Client: My target is RusA, a bacterial enzyme that cuts four-way DNA junctions. Where does my 94-residue minibinder sit on it?

Target: MIEIVLSQVPVPKSNRYVRRKGGKVFKPPRVKNWEVRALWEISQQYSGKPLEGKLSMDVVLVLPNNRKRDIDNMLKSLWDILERAGVIKNDHQIYEIRTIKKVIKGEQKTIVRIKEFTEDH

Starting binder: QNRIEDGILMIQLPLINNSGREVYLRVFFLVEDEDDEAERRRFRESLRRIRNDPALLRSRGLNLSDEEFAAIRARALRDFDRLLEEYRRRRRRQ

Consultant: The modelled site covers a target helix, the loop after it and the end of a second helix. All structures and effects here come from comparing computed predictions, with nothing measured. Each design is one binder mutation of the template, meaning the best design so far.

Client: Does aspartate 6 to alanine cost us anything in binding?

Consultant: Yes, predicted binding falls. In a binder loop, Asp6 forms a salt bridge with target Lys27 and a backbone hydrogen bond to target Lys32, though it lies near the target's similarly charged Glu35. The alanine design cannot be placed reliably, which suggests the salt bridge outweighs that repulsion.

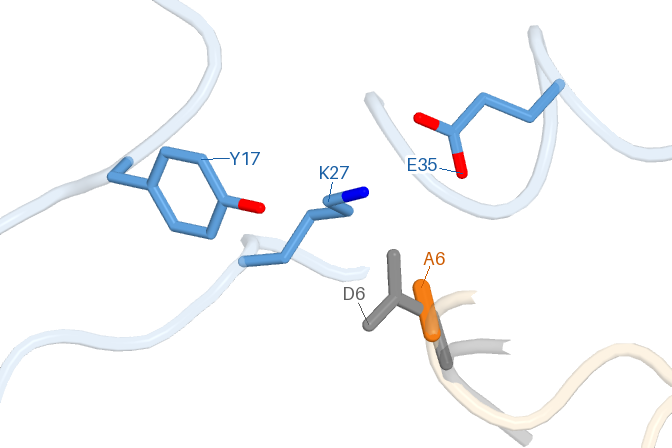
Aspartate 6 to alanine, with the old side chain gray, the new one orange, and target Tyr17, Lys27 and Glu35 blue. The close-ups each come from a single predicted structure, whose polar contacts are dashed; the text goes by what most predictions agree on, which may be fewer bonds.

Client: What's the likely effect of tyrosine 24 to isoleucine?

Consultant: Likely a large gain in binding, and this becomes the template. On the binder's third strand, Tyr24 pairs backbone to backbone with target Ser47 and lies against the target loop from Ser47 to Lys49. Isoleucine keeps the pairing and the Lys49 contact. Reduced contact doesn't explain a gain; perhaps the bulky ring fits poorly here.

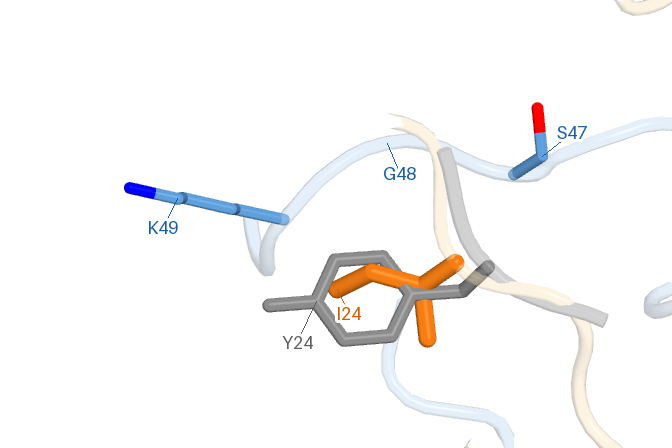
Tyrosine 24 to isoleucine, beside target Ser47, Gly48 and Lys49.

Client: Explain how glutamate 22 to lysine changes binding.

Consultant: It sharply erodes predicted binding. Binder Glu22, on the same strand, forms a salt bridge with target Lys49. Lysine finds no lasting partner, and binder Arg26 loses its contact with target Gly86. Attraction has probably turned into repulsion.

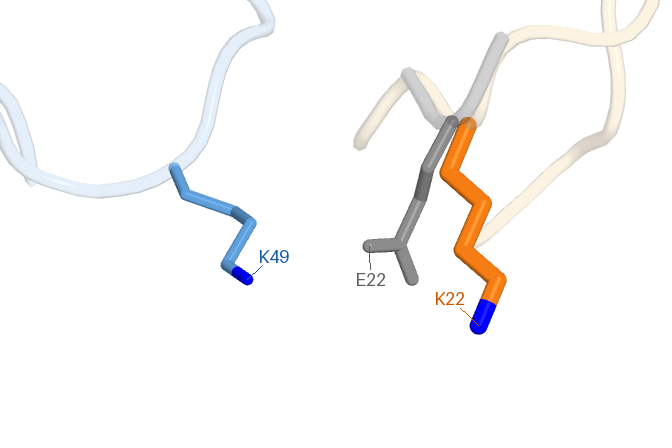
Glutamate 22 to lysine, with target Lys49.

Client: What's the binding outcome of arginine 26 to lysine?

Consultant: A large predicted reduction. From the binder's third strand, Arg26 hydrogen-bonds to the backbone of target Gly48 and rests against target Gly86. Lysine gives no dependable bound arrangement. Charge alone seems insufficient without arginine's reach and flat, hydrogen-bonding tip.

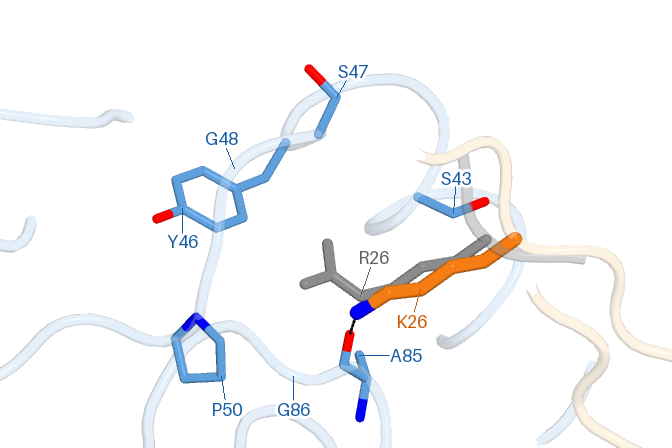
Arginine 26 to lysine, near target Ser43, Gly48 and Gly86.

Client: My colleague thinks arginine 60 to leucine binds more poorly than the template. Is that true?

Consultant: No, predicted binding is comparable, and the template stays. Arg60, on the binder's second helix, hydrogen-bonds to target Ser47 and the backbone of target Ser43 and Gln44. Leucine only grazes Ser47. New contacts may compensate: binder Ile8, Arg26 and Leu30 engage target Glu35, Ser43 and Lys32, respectively.

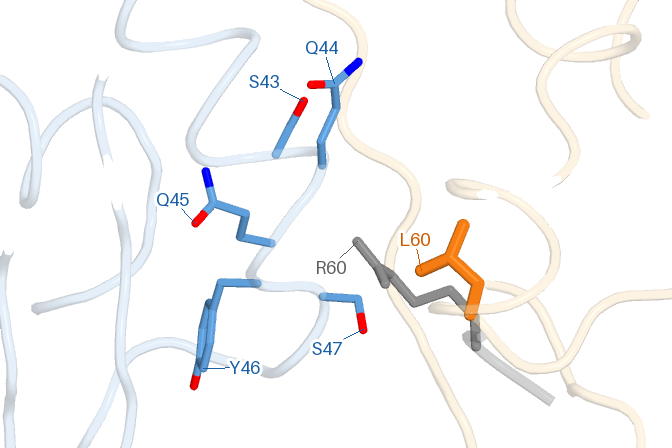
Arginine 60 to leucine, alongside target Ser43 through Ser47.

Client: I only have budget for designs that improve binding. Does arginine 60 to valine qualify?

Consultant: It doesn't; computed binding is flat. Valine gives up arginine's hydrogen bonds but still sits against target Ser47. Binder Ile50 also meets target Trp40, possibly offsetting the loss.

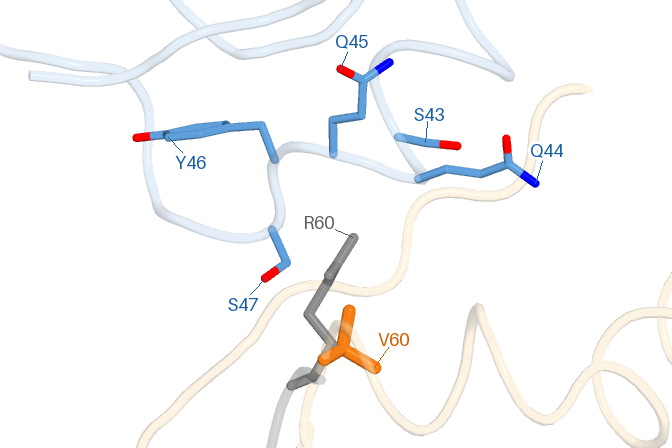
Arginine 60 to valine, with target Ser43 through Ser47.

Client: Does arginine 26 to leucine cost us any binding?

Consultant: Yes, a great deal is predicted to be lost. Leucine's side chain cannot hydrogen-bond to target Gly48, and the design has no trustworthy placement. Together with the lysine result, this suggests a specific need for arginine.

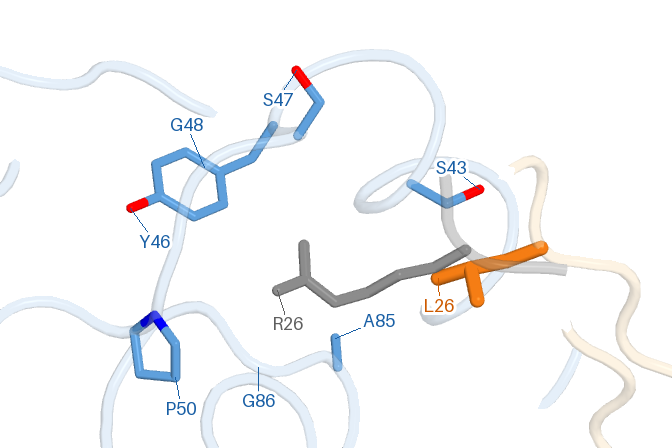
Arginine 26 to leucine, near target Ser43, Gly48 and Gly86.

Client: What's the likely effect of phenylalanine 28 to arginine?

Consultant: Likely a large loss in binding. Phe28, on the binder's third strand, nestles against target Leu39, Ser43 and Ala85. With arginine, the binder's position becomes uncertain, plausibly because burying a charge on this mostly nonpolar patch is costly.

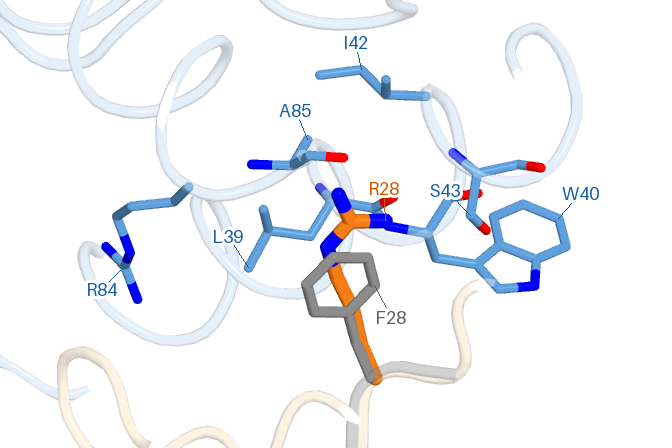
Phenylalanine 28 to arginine, overlaid on the template's pose, with target Leu39, Ser43 and Ala85.

Client: Explain briefly how phenylalanine 28 to tryptophan changes binding.

Consultant: It severely erodes predicted binding. Again, no reliable complex emerges. Tryptophan is still aromatic, so I infer that its larger rings don't fit the space phenylalanine fills by target Leu39 and Ala85.

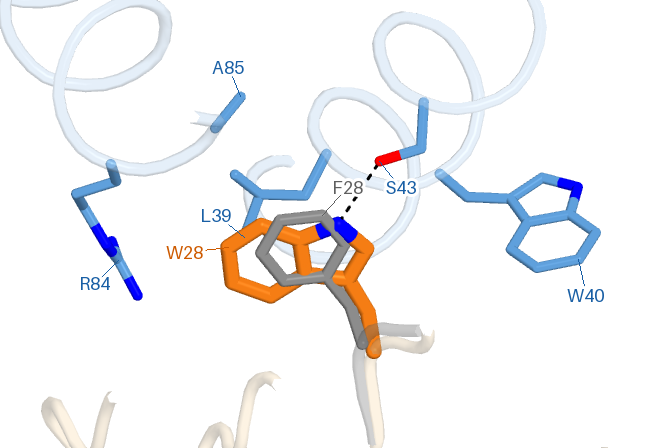
Phenylalanine 28 to tryptophan, beside target Leu39, Ser43 and Ala85.

Client: What's the binding outcome of leucine 56 to phenylalanine?

Consultant: A predicted improvement, so it joins Ile24 in the template. On the binder's second helix, either side chain leans on target Gln44. Binder Arg26 gains a backbone hydrogen bond to target Ser43, while binder Arg60 stops pressing against target Ser47. The binder may settle differently, but these contacts don't clearly explain the gain.

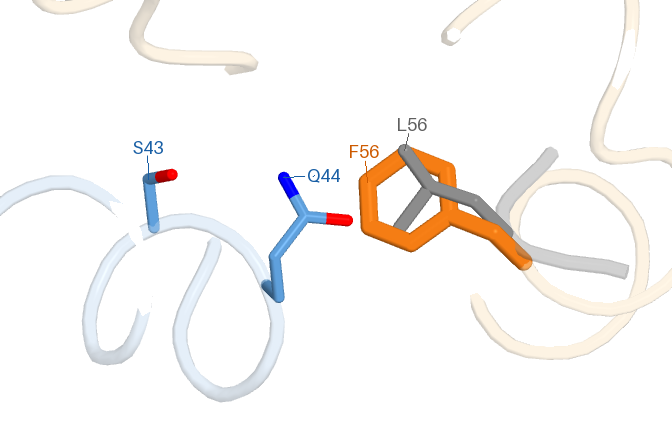
Leucine 56 to phenylalanine, with target Ser43 and Gln44.

Client: Is it true, as my colleague thinks, that phenylalanine 56 to serine binds more poorly than this template?

Consultant: No, it is predicted to bind more strongly, and Ser56 is carried forward. Where the ring leans on target Gln44, serine hydrogen-bonds to that residue's backbone. Binder Val23 and Ile24 add contacts with target Ser47, and binder Ser46 reaches target Trp40. A small polar residue may let the surfaces draw closer.

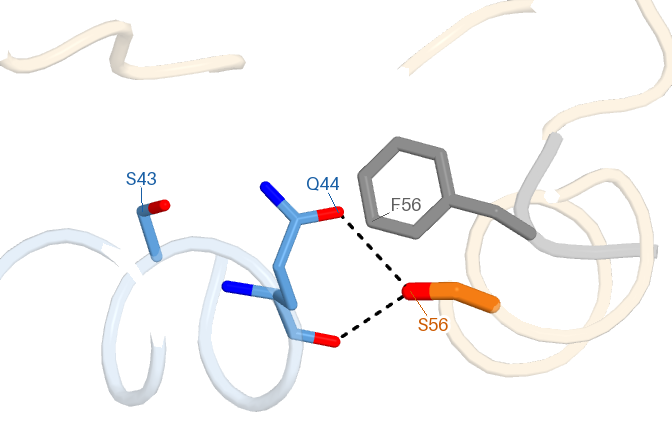
Phenylalanine 56 to serine, beside target Ser43 and Gln44.

Client: On my improvements-only budget, does aspartate 6 to glycine qualify?

Consultant: It doesn't; expected binding goes far down. The salt bridge to target Lys27 disappears, and glycine merely brushes target Lys32. Binder Ser46 and Arg49 leave target Trp40, and binder Ile24 loses its added hydrogen bond to target Ser47. As with alanine, the missing carboxylate is the likely cause.

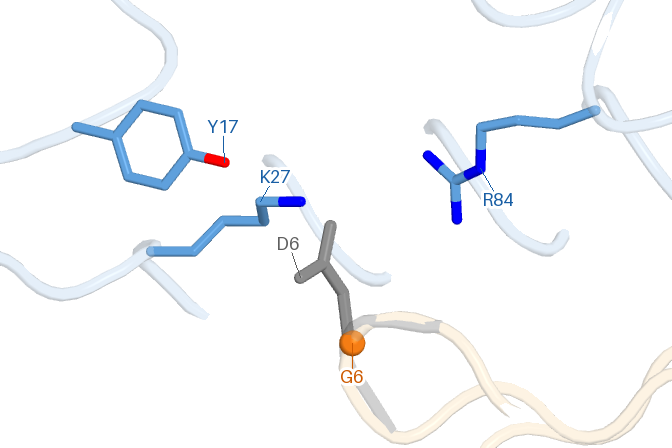
Aspartate 6 to glycine, with target Tyr17, Lys27 and Arg84.

Client: Does arginine 60 to tyrosine cost us anything?

Consultant: Yes, predicted binding drops steeply. Tyrosine keeps the hydrogen bond to target Ser43 and lies against it and Ser47, but forfeits the bonds to target Gln44 and Ser47. Binder Ser59 picks up the Gln44 backbone, yet binder Ile24, Ser46 and Arg49 suffer the same losses as in the glycine design. Since leucine and valine are tolerated, albeit on an earlier template, the rigid ring may be the problem.

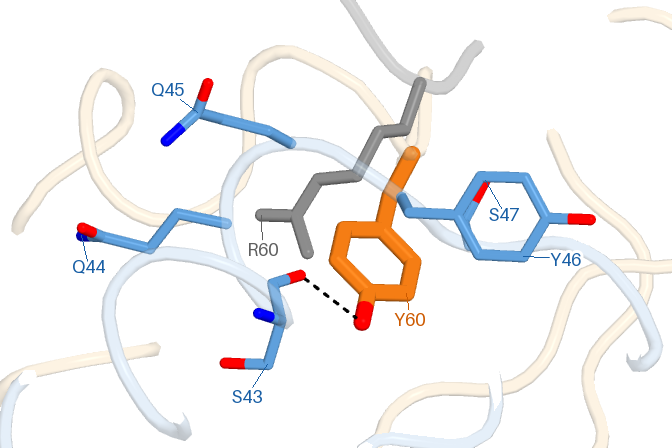
Arginine 60 to tyrosine, alongside target Ser43 through Ser47.

Client: What's the likely effect of serine 56 to asparagine?

Consultant: Likely no real change, so serine stays. Asparagine also hydrogen-bonds to the backbone of target Gln44, which may be what matters. Binder Asp6 gains a backbone hydrogen bond to target Lys32, while binder Ile24 and Arg60 shed some contacts.

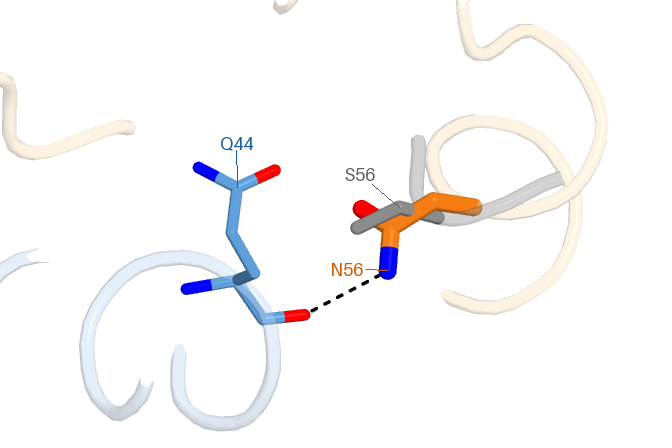
Serine 56 to asparagine, with target Gln44.

Client: Explain how isoleucine 24 to serine changes binding.

Consultant: It leaves modelled binding about as is, and the template keeps isoleucine. Serine preserves the backbone bonds to target Ser47 but loses target Lys49. Binder Arg60 gains contact with target Gln45 and Tyr46, while binder Arg26 leaves target Gly86. This suggests isoleucine's advantage over tyrosine comes mostly from removing the ring.

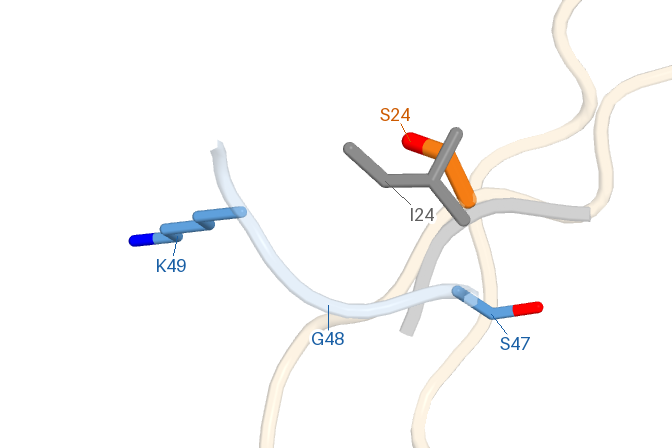
Isoleucine 24 to serine, beside target Ser47, Gly48 and Lys49.

Client: What's the binding outcome of arginine 49 to leucine?

Consultant: A large predicted reduction. Arg49, on the binder's first helix, lies against target Trp40, whereas leucine holds no consistent contact. Binder Ser46 also loses Trp40, binder Phe28 loses target Ala85, and binder Ile24 loses a hydrogen bond to target Ser47. Arginine's flat, charged tip suits aromatic rings, so a lost cation–π interaction is plausible.

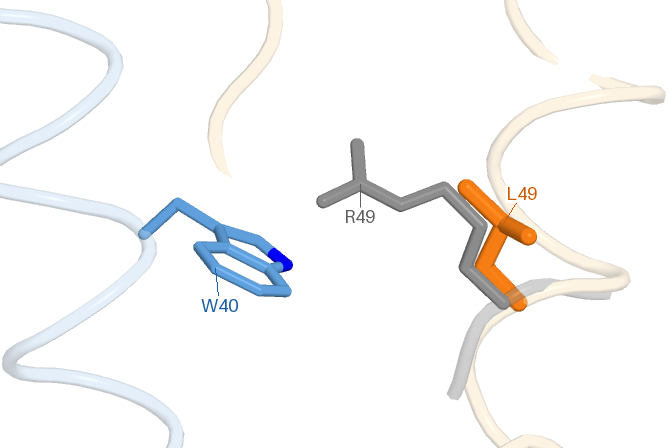
Arginine 49 to leucine, with target Trp40.

Client: Which design is best overall?

Consultant: The one combining tyrosine 24 to isoleucine with leucine 56 to serine, reached by way of phenylalanine. Its predicted binding is far better than the starting binder's.

Its sequence: QNRIEDGILMIQLPLINNSGREVILRVFFLVEDEDDEAERRRFRESLRRIRNDPASLRSRGLNLSDEEFAAIRARALRDFDRLLEEYRRRRRRQ

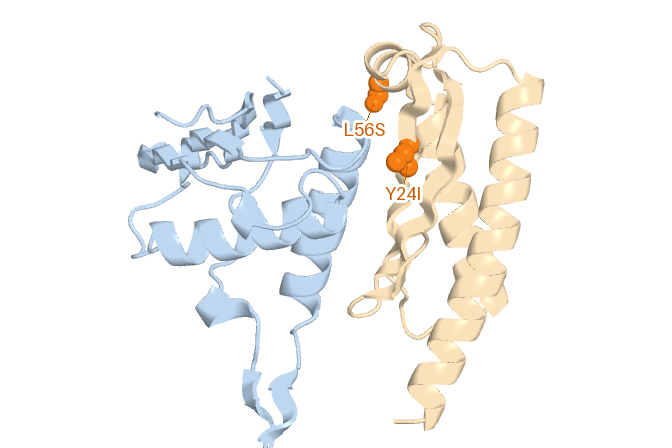
The whole final complex, with the target pale blue, the binder pale orange and side chains that differ from the start as orange spheres.

Client: So what does this target want from a binder?

Consultant: The predictions favor a binder strand paired with the backbone of target Ser47, carrying isoleucine or serine at 24 rather than tyrosine. That strand also supplies Glu22 for target Lys49, Arg26 for the backbone of target Gly48, and Phe28 for the patch around target Leu39. Elsewhere they favor binder Asp6 opposite target Lys27, binder Arg49 against target Trp40, and a small polar residue at binder position 56 to bond with the backbone of target Gln44.

In the binder, they argue against removing the acid at 6, reversing the charge at 22, lysine or leucine at 26, arginine or tryptophan at 28, and leucine at 49. Position 60 appears to accept arginine, leucine or valine, but tyrosine is best avoided.